User: A loop proline, next to a cysteine, marks this site on a SirA family protein from Pseudomonadota. How does a 92-residue minibinder meet it?

Target: MAEYTLDARRLLCPLPVIRVQTRVAELMPGDTLRVHCTDPGALLDIPAWCRVHGHRVLESHQDAGEVSLVILIQTNEATTR

Starting binder: GKKMKKLSKEELIIEMAKIMSEIQRSMAKEYGYDEDIRDSMILFLISAHDYLFYKKNKEEVKEYAKKYLNIIEKYGFKELAKELYELFKQLI

Modelled complex:
């Protein structure tokens, strides 16, 4: 289990989900990804992306114009290509 | 016919996202949050990206585009739906 971080700040939603998807394709089930955003729509978009791909949001936080979410990777998108 | 500026794959995704952002902001203000509508938007965006960059399932992106465009048109976003459809036509 490895922990990773992704900077998706200064991206208009729903664009952060594209960056998340690209990064997650490099990760394995059991890894976690902390995503940093500025558009508060990420609190809605990233969980939606997780629902449709079978991943889990472990936590989310919004403070002073920044948003972060932690995603637990549960499926292996690389093996379905 | 109408002559439309040819956009790169990245520009297409960015322009689609701009329109989607405007729609979702307006929809949330007028009607509130809806998970099913947001999921439909995400499925359309992601399938479009996968098709453009990884040559994945073209029929899937058509299905998600039809579903999302129909939803937002029903909610009164006909002009924005038309703009989004024009971008979708460049995609396929």
């Amino acid at each position: 289990m490895a922990e990773y971080t992704l900077d998706a700040r200064r991206l208009l939603c729903p664009l952060p989900v594209i960056r998340v998807q690209t990064r997650v394709a490099e990760l394995m089930p059991g890894d976690t990804l902390r995503v940093h955003c500025t558009d508060p729509g990420a609190l809605l978009d990233i969980p939606a992306w997780c629902r449709v791909h079978g991943h889990r949001v472990l936590e989310s936080h919004q403070d002073a114009g920044e948003v972060s979410l932690v995603i637990l990777i549960q499926t292996n998108e690389a093996t379905t290509r | 016919g109408k002559k439309m500026k040819k956009l790169s794959k990245e520009e297409l995704i960015i322009e689609m996202a701009k329109i989607m952002s405007e729609i979702q902001r307006s929809m949330a203000k007028e009607y509130g949050y809806d998970e099913d509508i947001r999921d439909s938007m995400i499925l359309f965006l992601i399938s479009a990206h996968d098709y453009l960059f990884y040559k994945k399932n073209k029929e899937e992106v058509k299905e998600y585009a039809k579903k999302y465009l129909n939803i937002i048109e029903k909610y009164g976003f006909k002009e924005l739906a038309k703009e989004l459809y024009e971008l979708f036509k460049q995609l396929i």

Expert: The binder's first helix covers target L12, P14 and L15. Its second crosses target I18, Q21 and W49 and forms salt bridges with target D45 and R51. All structures and outcomes here come from computer prediction, with nothing measured in a lab. Each mutant is compared with the parent sequence, the best binder so far.

User: Predict the consequence of I42V for target engagement.

Expert: Much weaker engagement is predicted. Binder I42, in the second helix, rests against target V17, D45 and W49. Valine picks up target A48 but loses V17, and binder E35 leaves target R51. The pocket seems to need isoleucine's extra carbon.

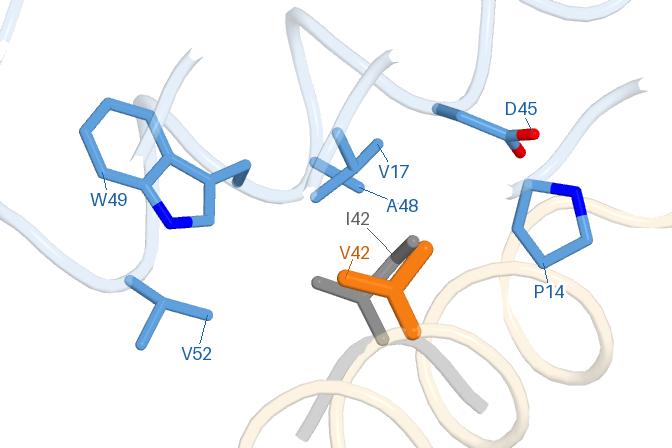
I42V near target V17, D45, A48 and W49, with the old side chain gray, the new one orange and target residues blue. Dashes in these pictures mark polar contacts in a single prediction; a bond that most other predictions lack is treated as absent in the text.

User: Would Y54K disrupt binding?

Expert: Yes, predicted binding weakens. Neither side chain at this second-helix position consistently meets the target, so contacts don't explain it.

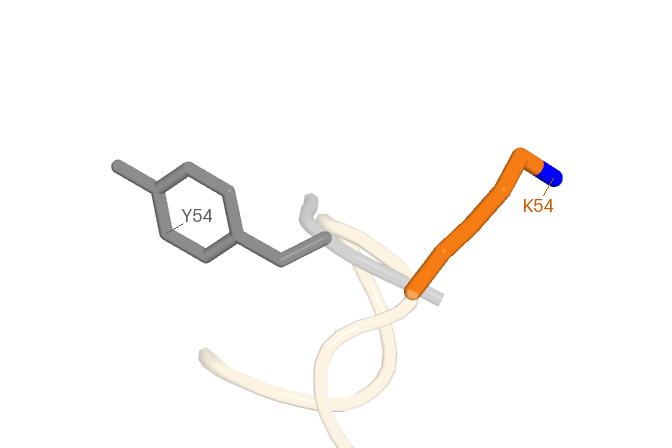
Y54K, with the old binder overlaid on the new pose and no target residue close enough to draw.

User: Is H49D likely to gain or lose affinity?

Expert: It is predicted to lose a great deal. Binder H49, in the second helix, lies against target I18. Aspartate instead meets target Q21 and pairs with R81 as the pose shifts. The binder loses contact with target V17 and R51, which apparently outweighs the new salt bridge.

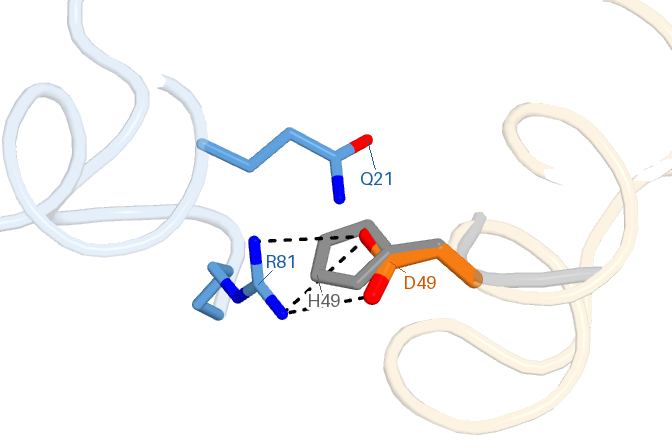
H49D near target Q21 and R81, with the old binder overlaid on the new pose.

User: Which way does binding move with I37V+A65G?

Expert: Upward, in the prediction, so this becomes the parent sequence. These positions, in the binder's second and third helices, make no lasting target contact before or after. The effect may be indirect, and neither edit can be credited alone.

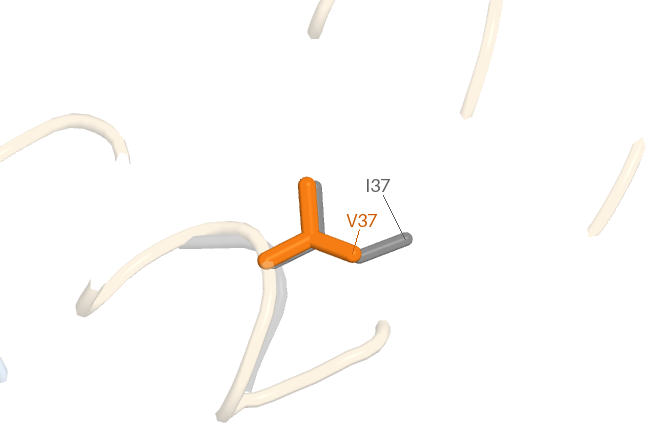
I37V, with no target residue close enough to draw.

User: True or false: Y33W would cost some binding.

Expert: True, predicted binding falls. Both rings reach target L44 from a binder loop, but binder R38 loses its packing against target D45. The larger ring may disturb that neighbor.

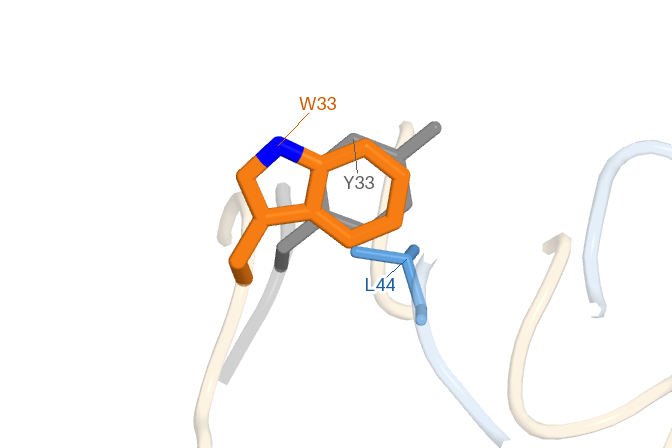
Y33W beside target L44.

User: Is M41Y worse at binding than the parent sequence?

Expert: Yes, it is predicted to be far worse. Binder M41, in the second helix, lies against target P14. With tyrosine, the complex cannot be placed reliably. A rigid ring may not fit where flexible methionine does.

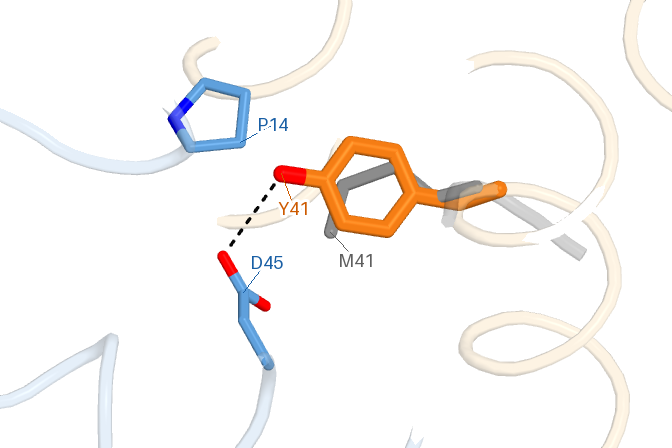
M41Y near target P14 and D45.

User: What does A17V do to engagement?

Expert: Predicted engagement drops sharply. Binder A17, in the first helix, sits against target P14 and L15, and valine leaves the binding arrangement uncertain. There is probably room for little more than a methyl group.

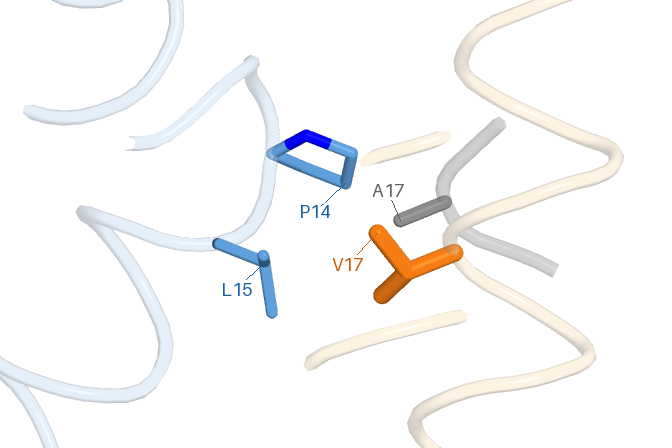
A17V beside target P14 and L15.

User: Would I14L disrupt binding?

Expert: Yes, severely, according to the prediction. Binder I14, in the first helix, has no persistent target contact. Leucine grazes target L15, while binder S21 loses target L12. The altered branching may shift how the helix sits.

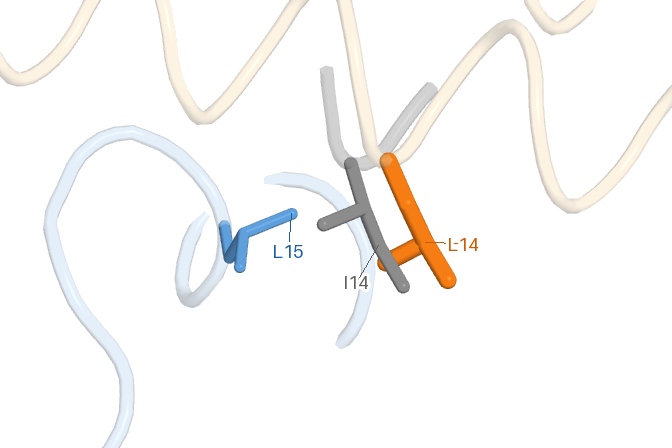
I14L near target L15.

User: Assess whether I13Q gains or loses affinity.

Expert: A large loss is expected. Binder I13, in the first helix, only brushes target L15 and I18, whereas glutamine settles against I18. A polar amide may be poor cover for this hydrophobic patch.

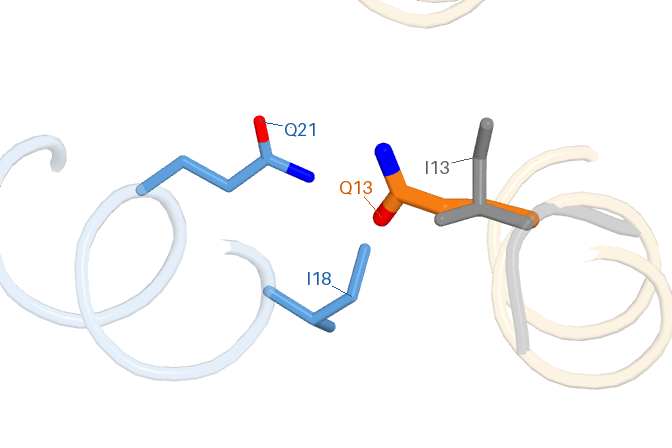
I13Q near target I18 and Q21, with the old binder overlaid on the new pose.

User: In which direction does L43V move binding?

Expert: Steeply downward, as modelled. Binder L43, in the second helix, leans on target V52. The shorter valine hardly reaches it, and binder E35 loses a salt bridge to target R51. Reach appears to matter here.

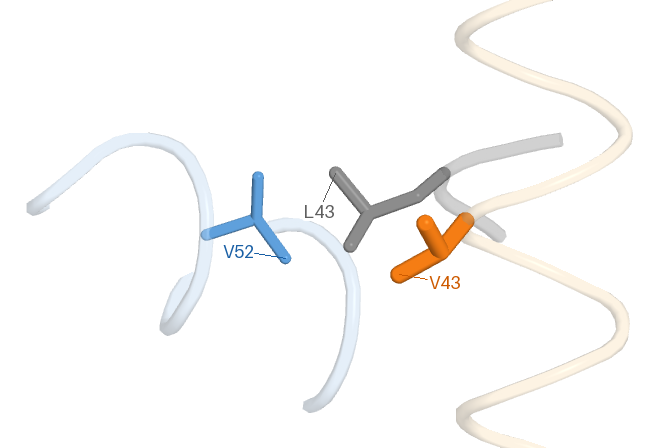
L43V beside target V52.

User: True or false: R38S would cost some binding.

Expert: True, computed binding declines. Binder R38, in the second helix, lies along target L44 and pairs with D45. Serine only skims target A48, and presumably lacks the length and charge to replace arginine.

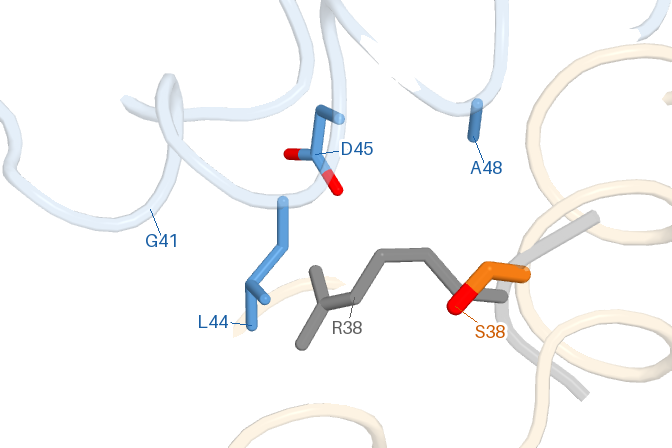
R38S near target L44, D45 and A48.

User: Is I46S worse than the parent sequence?

Expert: No, it is predicted to bind better and is carried forward. Binder I46, in the second helix, presses against target Q21 and W49. Serine instead hydrogen-bonds to target Q21 and H53, with its backbone also bonding to Q21. Binder I42 gains target A48, though packing against target L12 and D45 loosens elsewhere. A small hydroxyl seems to suit these polar neighbors.

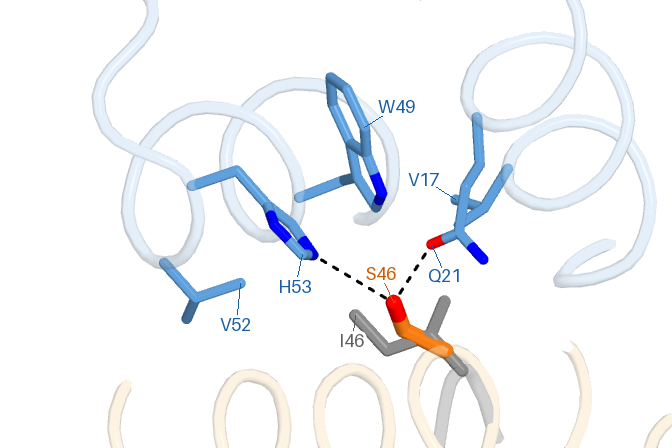
I46S near target Q21, W49 and H53.

User: Predict how D39E affects engagement.

Expert: Probably weaker engagement, by the prediction. Binder D39, in the second helix, pairs with target R51 and touches V52. Glutamate keeps the bridge but loses V52. Binder E35 and R38 also lose packing, and binder D50 nears the like-charged target E77, although binder I13 gains target I18. The charge alone seems insufficient.

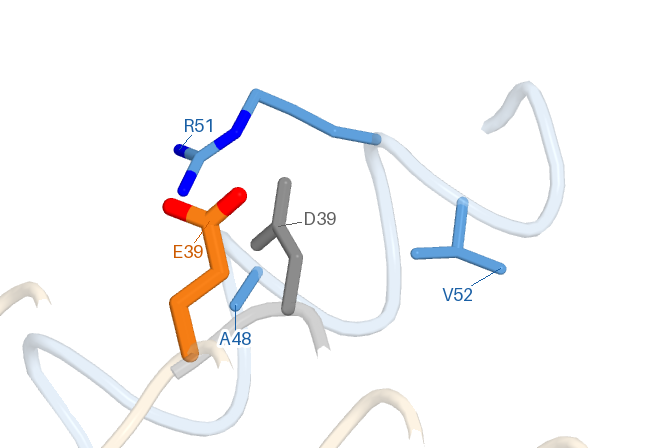
D39E near target A48, R51 and V52.

User: Would S46L disrupt binding?

Expert: Yes, a large loss is predicted. Leucine trades serine's hydrogen bonds for contact with target V17, Q21 and W49, while other binder residues lose target A48 and V52. As with isoleucine, bulk here may hold the helix away.

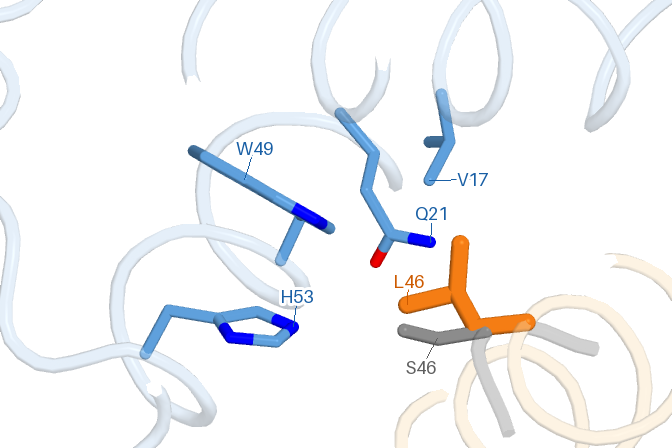
S46L near target V17, Q21, W49 and H53.

User: Does S21H gain or lose affinity?

Expert: It gains predicted affinity and joins the parent sequence. Binder S21, in the first helix, only grazes target C13 and P14. Histidine lies against target L12 and C13 and hydrogen-bonds to the C13 backbone. Its polar ring plausibly bridges a gap that serine cannot.

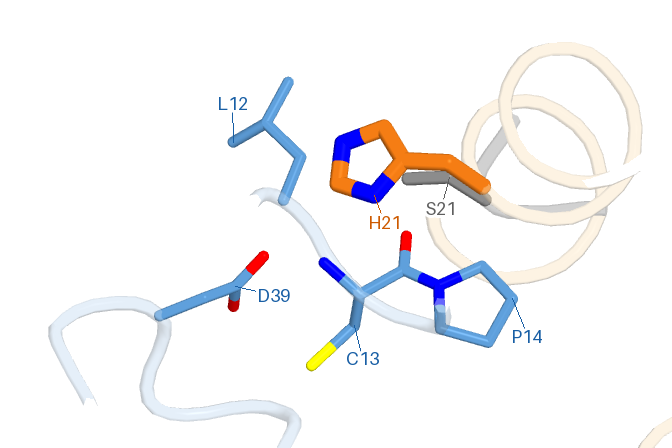
S21H near target L12, C13 and P14.

User: Indicate the direction of any change with H49D+Y54K.

Expert: Essentially none is predicted, and the parent sequence stays. Binder D49 keeps histidine's contact with target I18 and its hydrogen bond to Q21. Position 54 goes from brushing target T22 to brushing A25 and E77. Binder K56 gains a salt bridge to target E77, while binder H21 loses packing against target C13. Each edit hurt alone earlier, so either the pairing or the intervening edits may explain this tolerance.

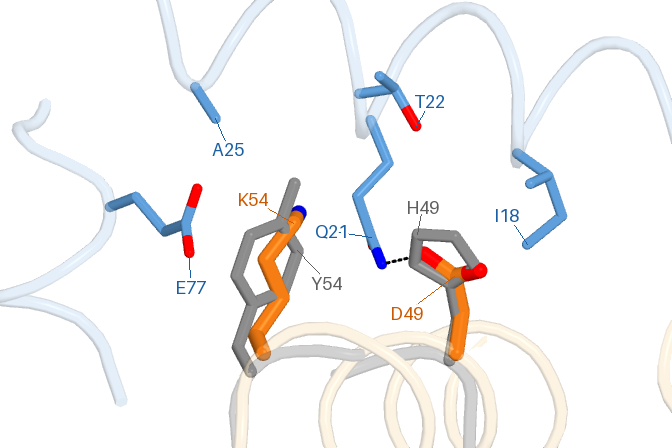
H49D+Y54K near target I18, Q21, T22, A25 and E77.

User: True or false: I71L would cost some binding.

Expert: False, predicted binding holds about level, and the edit is not kept. Neither side chain at this third-helix position regularly contacts the target, consistent with a neutral swap.

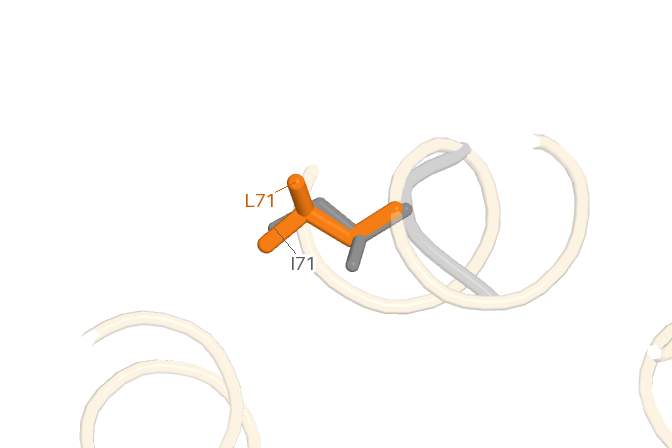
I71L, with no target residue close enough to draw.

User: Is D39I worse than the parent sequence?

Expert: Yes, far worse in the prediction. Isoleucine gives up the salt bridge to target R51 and the V52 contact, only skimming A48 and R51. Binder H21, E35 and R38 lose packing too, despite new hydrogen bonds to target W49 and T22 elsewhere. Together with D39E, this suggests that both charge and short length matter.

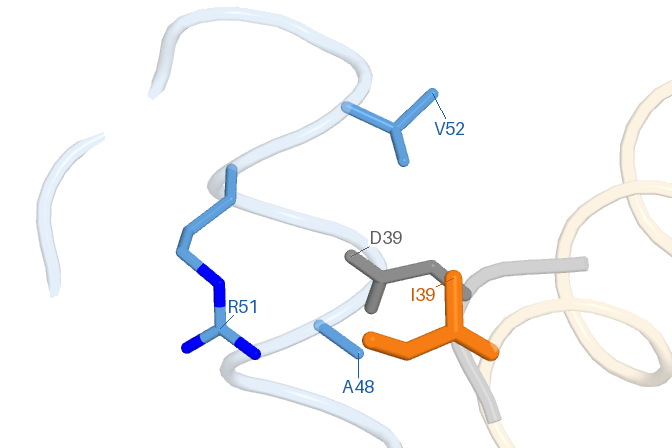
D39I near target A48, R51 and V52.

User: Which design comes out best, and what does this target want?

Expert: The best carries S21H+I37V+I46S+A65G. It is predicted to bind far better than the start, with a confidently modelled interface.

Final binder: GKKMKKLSKEELIIEMAKIMHEIQRSMAKEYGYDEDVRDSMILFLSSAHDYLFYKKNKEEVKEYGKKYLNIIEKYGFKELAKELYELFKQLI

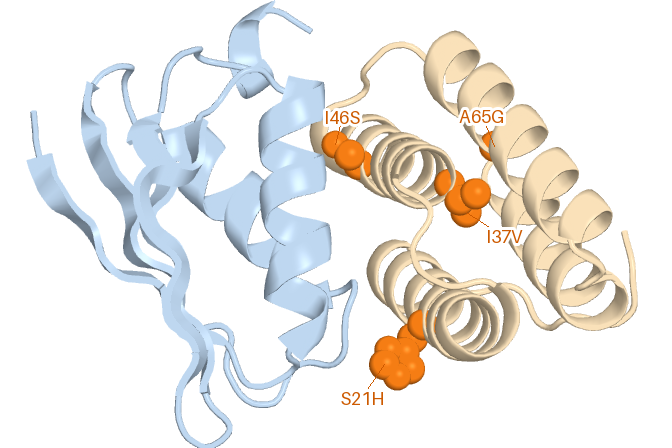
The final complex, with the target pale blue, the binder pale orange and side chains that differ from the start as orange spheres.

The predictions favor a closely fitted hydrophobic center: small binder A17 and flexible M41 against target P14, binder I42 reaching target V17 and W49, and binder L43 reaching target V52. Binder M20 and L45 also cover the proline, but are untested. Binder I13, I14 and Y33 fare better than their replacements.

Around that center, they favor well-placed polar groups: histidine at binder 21 for the target C13 backbone, serine at binder 46 for target Q21 and H53, arginine at binder 38 for target D45, and aspartate at binder 39 for target R51. The preferences at binder 49 and 54 appear to depend on context.

They disfavor added bulk at binder 17, 33, 41 and 46, shorter side chains at 38, 42 and 43, a polar amide at 13, and a longer or hydrophobic residue at 39.